# Mutating a nanobody against a Terriglobia DUF4258 protein

The starting design was a 118-residue nanobody (VHH), modelled against a DUF4258 domain-containing protein from Terriglobia. It sat over a target loop and its flanking strands, using all three CDRs and part of the framework.

Target sequence: MNRRLSKQEAQKLLRYCAENGVVEPHPHFLSALRDDGLDLLDAMPVLKSGIVYDEPEFDVRFRQWRYKVEGKESGGRWLMIVFTFRADDETLLITAYLKAAGGRRG

Starting nanobody: QVQLVESGGGLVQAGGSLRLSCAASGSNVIIENMGWYRQAPGKQRDFLAVIEYEGDTIYADSVKGRFTISRDNAKNTAYLQMNSLKVEDTAVYYCAAVARDDPFKAYWGQGTQVTVSS

Co-folded model of the target and the binder:
Amino acid sequence: MNRRLSKQEAQKLLRYCAENGVVEPHPHFLSALRDDGLDLLDAMPVLKSGIVYDEPEFDVRFRQWRYKVEGKESGGRWLMIVFTFRADDETLLITAYLKAAGGRRG
Amino acid sequence: QVQLVESGGGLVQAGGSLRLSCAASGSNVIIENMGWYRQAPGKQRDFLAVIEYEGDTIYADSVKGRFTISRDNAKNTAYLQMNSLKVEDTAVYYCAAVARDDPFKAYWGQGTQVTVSS
Repeated sequence: MNRRLSKQEAQKLLRYCAENGVVEPHPHFLSALRDDGLDLLDAMPVLKSGIVYDEPEFDVRFRQWRYKVEGKESGGRWLMIVFTFRADDETLLITAYLKAAGGRRG
Repeated sequence: QVQLVESGGGLVQAGGSLRLSCAASGSNVIIENMGWYRQAPGKQRDFLAVIEYEGDTIYADSVKGRFTISRDNAKNTAYLQMNSLKVEDTAVYYCAAVARDDPFKAYWGQGTQVTVSS
């Protein structure tokens, strides 16, 4: 999907993908979670309930707009997830990292 | 390892044109995607255009119709033709590329300055 979504559209579509669509974790995403002692199940609350604060960036690797969602993973730490959409019902999870503190940015 | 070298930046009057080049070297691999970004002082880096190996392109709305991306696969080189330049186009222009054999590694050039004077 080449269309740039708003932050709110991306947040809603990500939730839809997590609840009703396809969530495709890239091997790099899984490796990044494993380095922090996490797995995909730990990340699912962030996909379903997280907030997209940042404006999208275009990713030359995928020729797609990418987004960031953040929220508490199942163990309570703040997790940032970088993702893109392959289709209206399919998200690709690119990478993740823990944040020292969660927060809102304008 | 891939190294990117931008060239063609400089000072130009508003309404003028420049052609930027980005040469990829240091690897005997296919460069799948090549793109251009720019960053003005105090602003976030902006996407401009991307071209894939077989020629398909995507442009940012802000430059569509004024900028044209192209590539020469034999030289592993991408070009950005910039026409009808405005003072607002003043920025450092960066090339980015992705090799086919490592699609999660993006390479970046060091940038070339474009200054558009009124």

Numbering runs sequentially along each chain and follows no antibody scheme. All structures and outcomes here were computed, and none was measured experimentally.

The nanobody's Phe47, Val50 and Ile58 gathered around target Phe58, whose backbone was hydrogen-bonded to framework Tyr37. Target Arg63 lay against binder Asn33, Val50, Glu52 and Ile58, and Asn33 also hydrogen-bonded to the backbone of target Val60 and Arg61. In CDR3, Val98 rested on those two residues, while Phe104 met target His26 and Phe62 and made a backbone hydrogen bond to Arg61.

Each variant was built from the best design up to that point, called the parent. Mutations always refer to the nanobody.

## Asn33→Ser + Gly35→Ala

Grafting this pair onto the parent loosened its predicted grip on the target. The variant could not be placed reliably, so its contacts are unknown. Serine may be too short to reproduce the hydrogen bonds from Asn33 to the target backbone, though the methyl added at 35, near target Val60, could also have mattered.

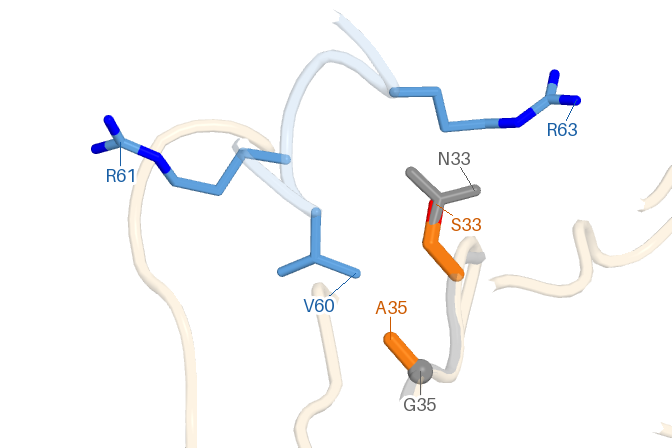
Asn33→Ser + Gly35→Ala overlaid on the parent's pose near target Val60, Arg61 and Arg63, with old side chains gray, new ones orange and target residues blue. Here and below, any dashes link polar atoms that lie close in one sampled model; the text follows the consensus of the predictions, so the two can differ.

## Gly35→Tyr + Glu52→Asp + Pro103→Ile

With these mutations made, the parent remained the better predicted binder. Gly35 had only grazed target Val60, Pro103 had grazed Arg61, and Glu52 had leaned on Arg63. No dependable pose emerged. A tyrosine ring replacing glycine could have crowded the interface, but the three effects cannot be separated.

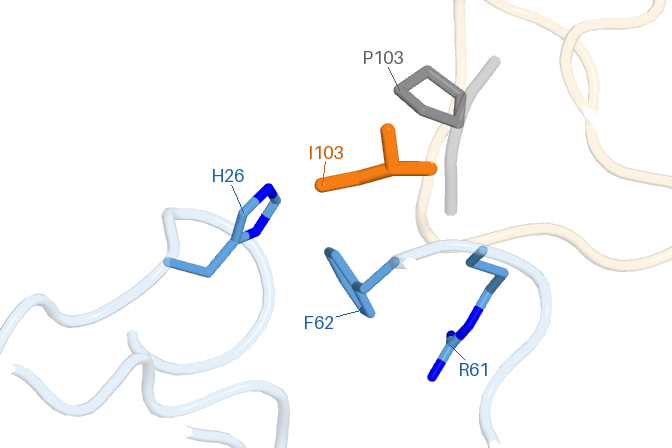
Pro103→Ile overlaid on the parent's pose, with target His26, Arg61 and Phe62.

## Glu52→Leu + Thr57→Arg

Carrying these mutations, the nanobody was expected to attach less firmly. Glu52 had lain against target Arg63, whereas Thr57 had no consistent partner. The new placement was uncertain, but removing an acid and adding a base plausibly made CDR2 less welcoming to that arginine.

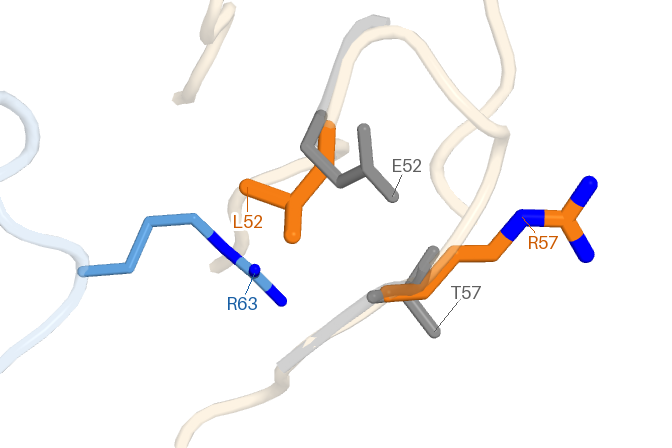
Glu52→Leu + Thr57→Arg superimposed on the parent's pose, with target Arg63.

## Ile58→Met + Phe104→Tyr

The bottom line here was poorer predicted binding. Binder Ile58 had touched target Phe58 and Arg63, and Phe104 had touched His26 and Phe62. Methionine adds flexibility and tyrosine adds a hydroxyl, but without a trustworthy pose, the contacts cannot say which was the problem.

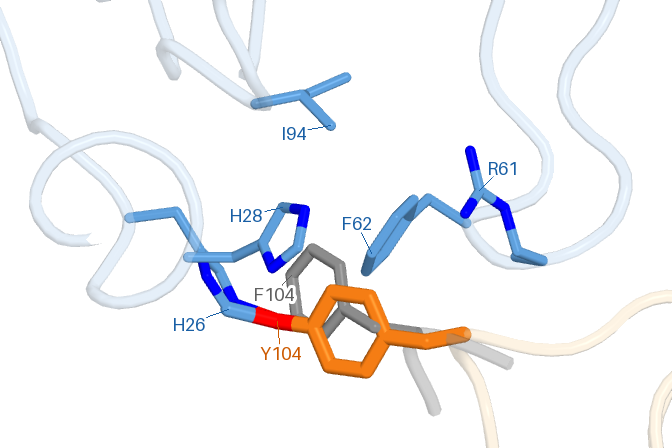
Phe104→Tyr with target His26, His28, Arg61, Phe62 and Ile94.

## Gly35→Lys + Thr57→Ile

Against the target, this variant was predicted to perform worse than the parent. Neither original residue had contributed much direct contact, and the variant found no convincing position. Lysine at 35 would put a long, charged chain near hydrophobic target Val60, which seems a poor match.

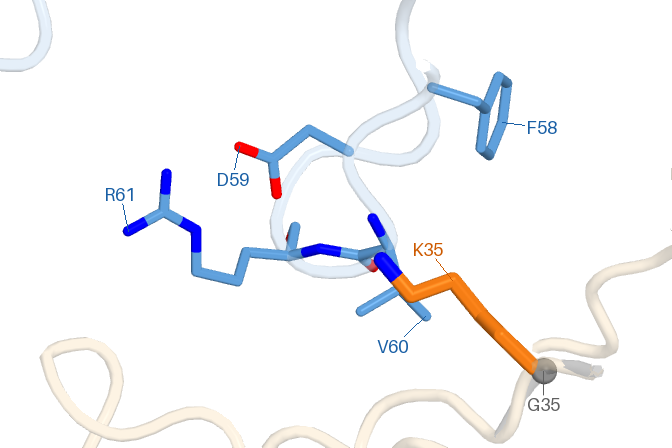
Gly35→Lys overlaid on the parent's pose, with target Phe58, Asp59, Val60 and Arg61.

## Asp56→Asn + Phe104→Asp

With this pair, the modelled interaction was weaker than the parent's, and its geometry was unresolved. Asp56 had just reached target Arg63, so neutralizing it may have cost some attraction. Aspartate at 104 also lacks the ring that had rested against target His26 and Phe62.

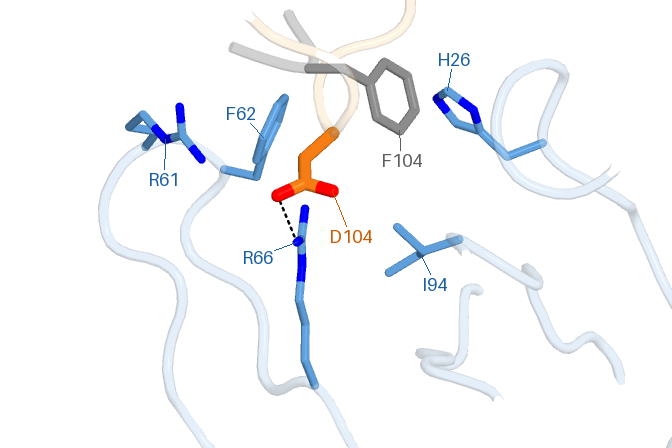
Phe104→Asp with target His26, Arg61, Phe62, Arg66 and Ile94.

## Ala96→Pro + Pro103→Glu + Ala106→Val

Adding these three mutations greatly improved the predicted grip, and the variant became the parent. All three positions had previously only skimmed the target. Now Pro96 pressed on target Val60, Glu103 hydrogen-bonded to target His26, and Val106 covered target Val60 and Arg61. The unchanged Phe104 also gained packing against Arg61. A closer fit across CDR3 probably explains the gain, though no single mutation can take the credit.

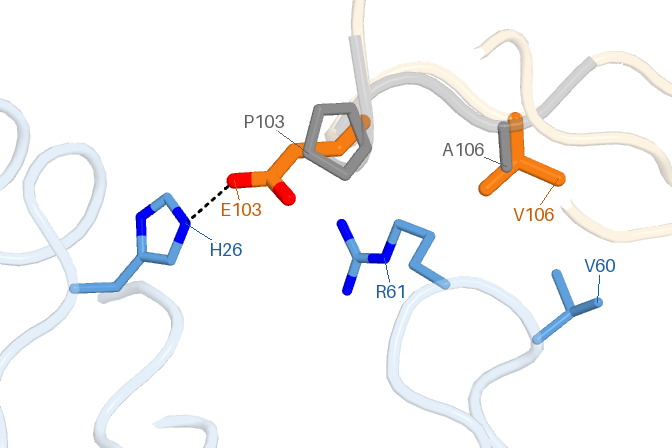
Ala106→Val + Pro103→Glu with target His26, Val60 and Arg61.

## Glu52→Asp + Asp101→Glu

Once these went in, the parent was outperformed in the prediction, and both were carried forward. Asp52 kept the packing and salt bridge that Glu52 had by then formed with target Arg63. Position 101 had no lasting target contact with either acid. The contacts at these two positions therefore do not explain the improvement.

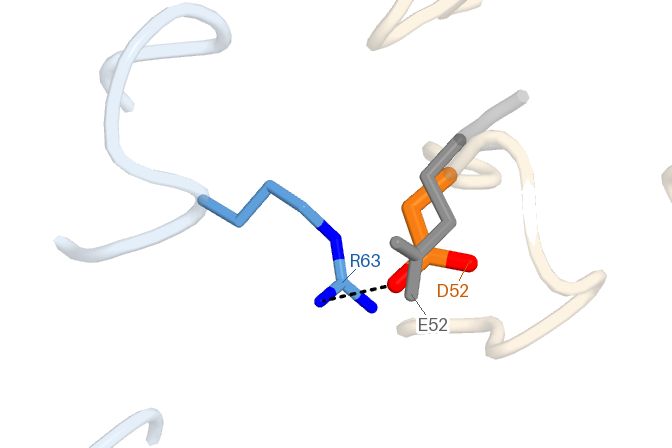
Glu52→Asp beside target Arg63.

## Asn33→Asp + Asp56→Asn + Val98→Leu

Carrying this trio, the nanobody was predicted to attach far less firmly, and it had no well-defined pose. In the parent, Asp56 formed a salt bridge with target Arg63, which neutral asparagine cannot do. Aspartate at 33 cannot donate side-chain hydrogen bonds to the target backbone as asparagine can, and leucine at 98 might crowd target Val60 and Arg61. Any of these could have contributed.

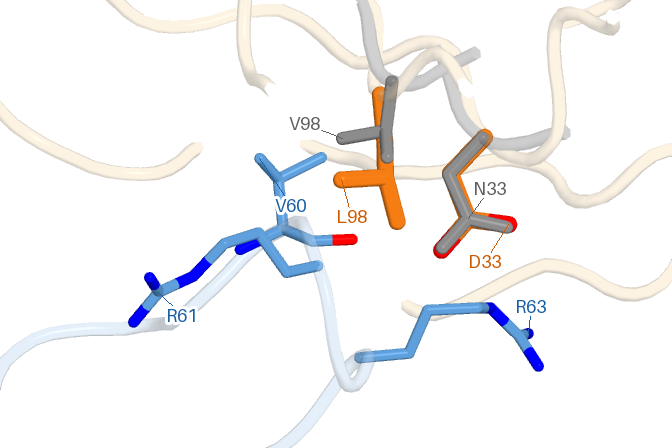
Asn33→Asp + Val98→Leu overlaid on the parent's pose, with target Val60, Arg61 and Arg63.

## Asp56→Tyr + Phe104→Ala

The upshot was much poorer computed binding. The parent's Phe104 nestled among target His26, His28, Arg61, Phe62 and Ile94, and alanine held on to none of them. Tyr56 traded the bonds to target Arg63 for packing against target Arg4 and Trp65. The nanobody shifted, with Ile58 leaving target Asn2 and Arg63 and Glu103 losing its bond to His26. The new contacts apparently could not repay those losses.

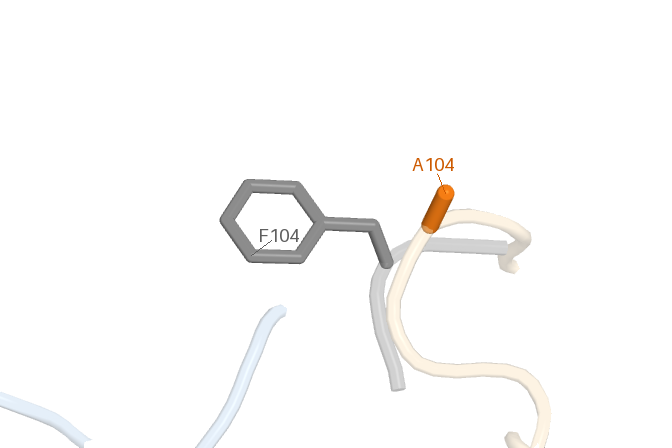
Phe104→Ala with the parent overlaid on the new pose and no target residue near enough to draw.

## Pro96→Gln + Phe104→Asp

This variant was predicted to perform far worse against the target than the parent. Gln96 settled against target Val60, which proline only brushed in this parent. However, Asp104 kept just a glancing touch on target His26 and Arg61, and the Glu103 hydrogen bond disappeared. Losing the aromatic ring likely outweighed anything gained at 96.

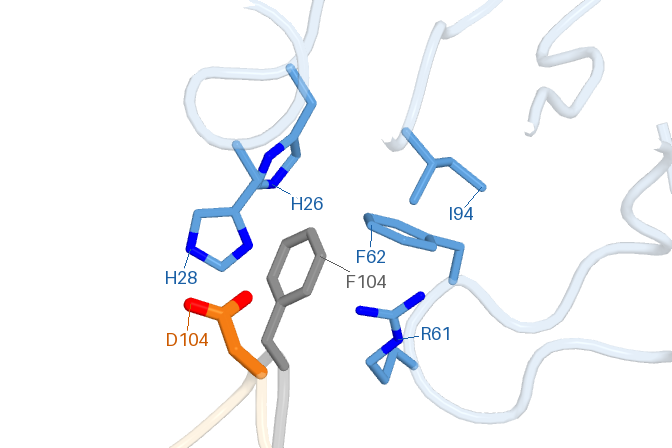
Phe104→Asp with target His26, His28, Arg61, Phe62 and Ile94.

## Asp56→Gly + Val98→Gly

With both glycines, the modelled interaction was much weaker than the parent's. Gly56 preserved the backbone hydrogen bond to target Arg63 but lost the salt bridge, while Gly98 no longer reached target Val60 or Arg61. Binder Asn33 gained contact with Val60, and Phe104 exchanged its packing against Arg61 for a backbone hydrogen bond. Besides removing side chains, the glycines may have made the loops floppier.

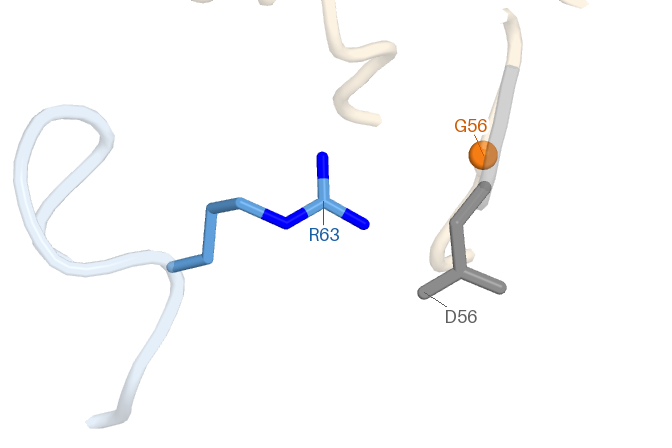
Asp56→Gly beside target Arg63.

## Asp52→Glu + Phe104→Asn

Putting these into the parent sharply loosened its predicted grip. Glu52 retained the packing and salt bridge with target Arg63, but Asn104 merely grazed target Arg61 and Phe62. Binder Ile58 also came away from Arg63, and Glu103 lost its bond to target His26. The contacts point mainly to position 104, although the longer acid may have added to the cost.

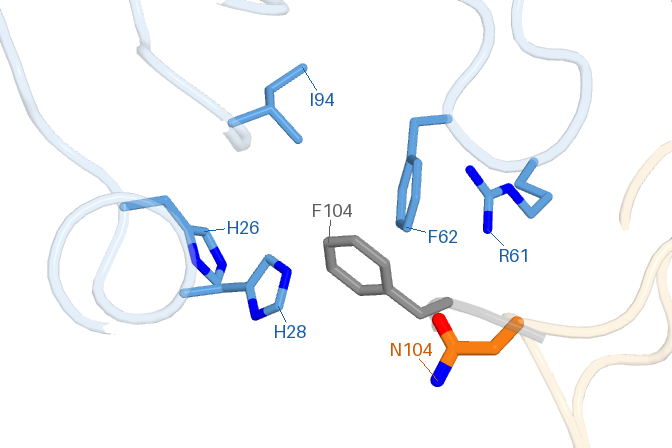
Phe104→Asn with target His26, His28, Arg61, Phe62 and Ile94.

## Glu103→Pro + Phe104→Asn

After these mutations, the parent was still the better binder in the model. Pro103 could not keep the hydrogen bond to target His26, and Asn104 replaced the ring's broad packing with only a backbone hydrogen bond to target Arg61. Binder Ile58 lost touch with target Asn2. The drop was milder than in the previous Asn104 variant, so the accompanying mutation seems to matter.

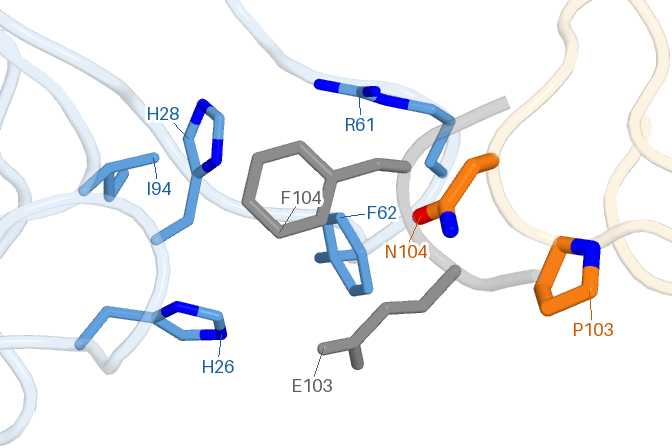
Phe104→Asn + Glu103→Pro with target His26, His28, Arg61, Phe62 and Ile94.

## Pro96→Ala + Val106→Glu

Carrying this pair, the nanobody was expected to attach more firmly, and it became the parent. Where Val106 had lain against target Val60 and Arg61, Glu106 stayed against Arg61 and formed salt bridges with both it and target Arg66. These plausibly outweighed repulsion from nearby target Asp59.

The restored Ala96 sat closer against target Val60 and may also have helped. Elsewhere in the binder, Asn33 gained packing with Val60 and Phe104 a backbone hydrogen bond to Arg61, while Ile58, Val98 and Glu103 lost their contacts with target Asn2, Val60 and His26, respectively.

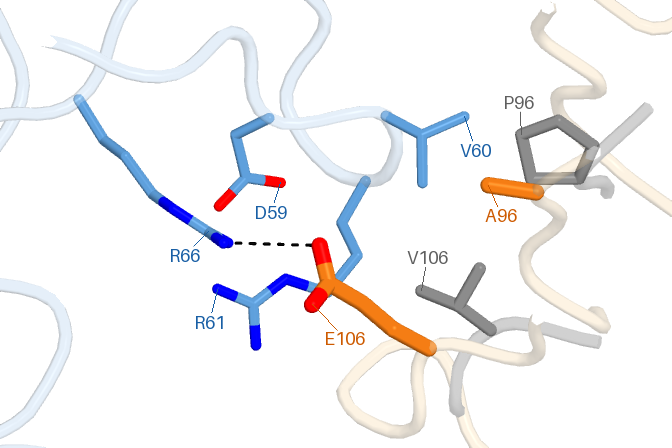
Val106→Glu + Pro96→Ala with target Asp59, Val60, Arg61 and Arg66.

## Gly35→Leu + Ala96→Leu

The net result was far poorer predicted binding, with no credible placement on the target. Both small residues had lain near target Val60, with Ala96 directly against it. Two leucines probably overfilled the space that the valine needed.

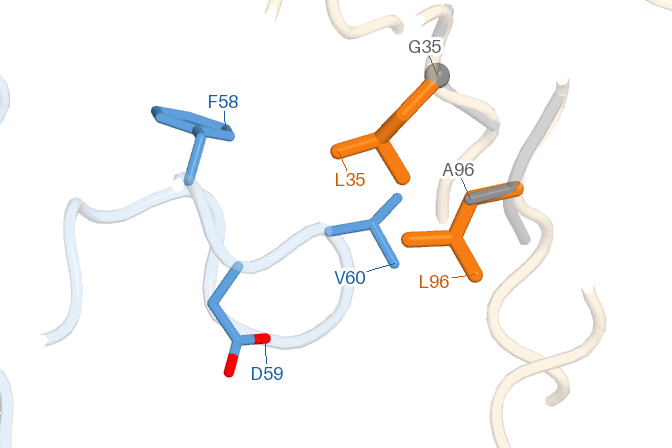
Gly35→Leu + Ala96→Leu overlaid on the parent's pose, with target Phe58, Asp59 and Val60.

## Phe104→Asn + Glu106→Ala

Against the target, this variant fared much worse than the parent in the prediction. Asn104 retained the backbone hydrogen bond to target Arg61 but none of the ring's packing. Ala106 still touched Arg61 but could form no salt bridges. Target Val60 regained contact with binder Val98 and lost its packing with Asn33, an exchange that apparently offered little compensation.

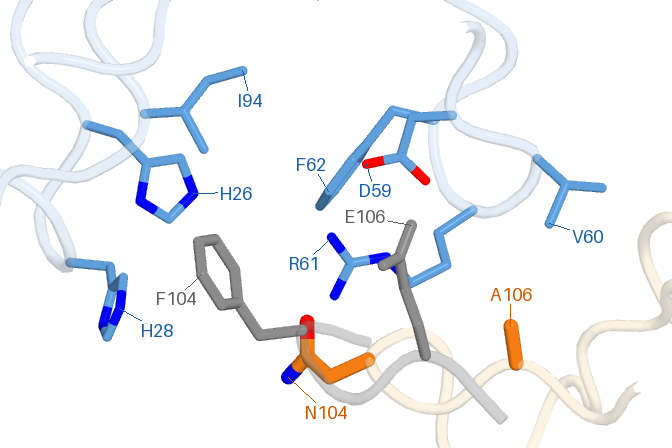
Phe104→Asn + Glu106→Ala with target residues including His26, Asp59, Arg61 and Phe62.

## Asn28→Ile + Phe104→Asp

With these mutations, the computed interaction was far weaker than the parent's. Binder position 28 made no regular target contact before or after. Asp104 kept the backbone hydrogen bond and even added a salt bridge to target Arg61, but the aromatic packing was gone. Target Val60 now lay against binder Val98 and Glu106 instead of Ala96. This suggests that a charge pair at 104 cannot substitute for the ring.

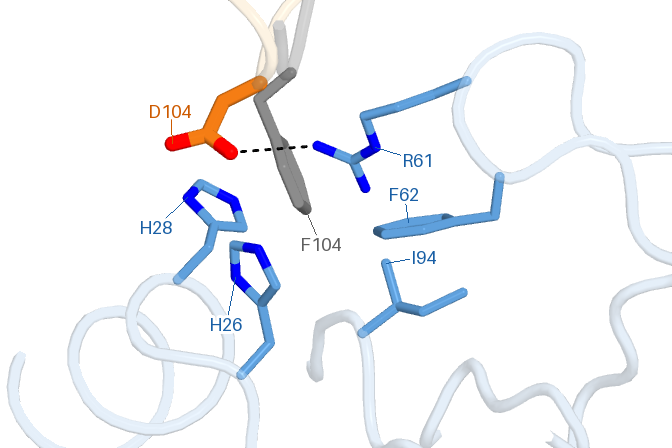
Phe104→Asp shown with target His26, His28, Arg61, Phe62 and Ile94.

## Phe104→Asp + Glu106→Ala

Grafting these onto the parent greatly loosened its predicted grip. Asp104 held only the backbone hydrogen bond to target Arg61, and Ala106 touched that arginine without the salt bridges to it and target Arg66. Binder Val98 regained target Val60, which seemingly could not offset the lost packing and charge pairing.

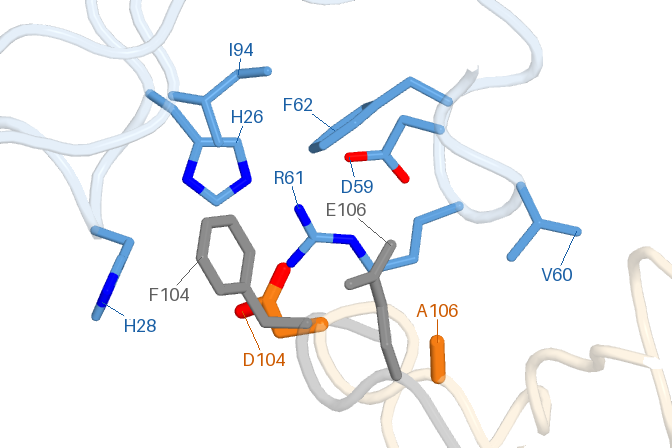
Phe104→Asp + Glu106→Ala with target residues including His26, Val60, Arg61 and Phe62.

## The best design and what this target wants

The best design came from the Pro96→Ala + Val106→Glu variant. Its net changes from the start were Glu52→Asp + Asp101→Glu + Pro103→Glu + Ala106→Glu. It was predicted to bind far better than the starting nanobody, with moderate confidence in the modelled interface.

Final sequence: QVQLVESGGGLVQAGGSLRLSCAASGSNVIIENMGWYRQAPGKQRDFLAVIDYEGDTIYADSVKGRFTISRDNAKNTAYLQMNSLKVEDTAVYYCAAVAREDEFKEYWGQGTQVTVSS

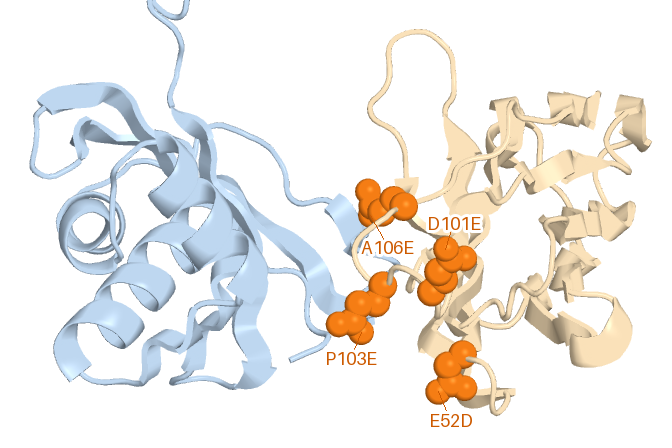
The whole final complex, with the target pale blue, the nanobody pale orange and side chains that differ from the start as orange spheres.

The predictions favor phenylalanine at binder position 104, set among target His26, His28, Arg61, Phe62 and Ile94. Every variant that replaced it did worse, even with tyrosine, although each also carried another mutation.

They also favor acids facing the target's arginines: Asp52 and Asp56 at Arg63, and Glu106 at Arg61 and Arg66. Glu101 and Glu103 came along in improved variants but had no steady contacts in the final model. Some like charges remained close, namely binder Glu106 with target Asp59 and binder Arg45 with target Arg66.

Around target Val60 and Arg61, the favored arrangement is a hydrogen-bonding Asn33, a compact hydrophobic Val98, and small residues at 35 and 96. Binder Tyr37, Phe47, Val50 and Ile58 hold target Phe58, though only Ile58 was varied. The predictions argue against adding bulk at 35, removing the acids that meet the arginines, or trading the ring at 104 for a small or polar side chain.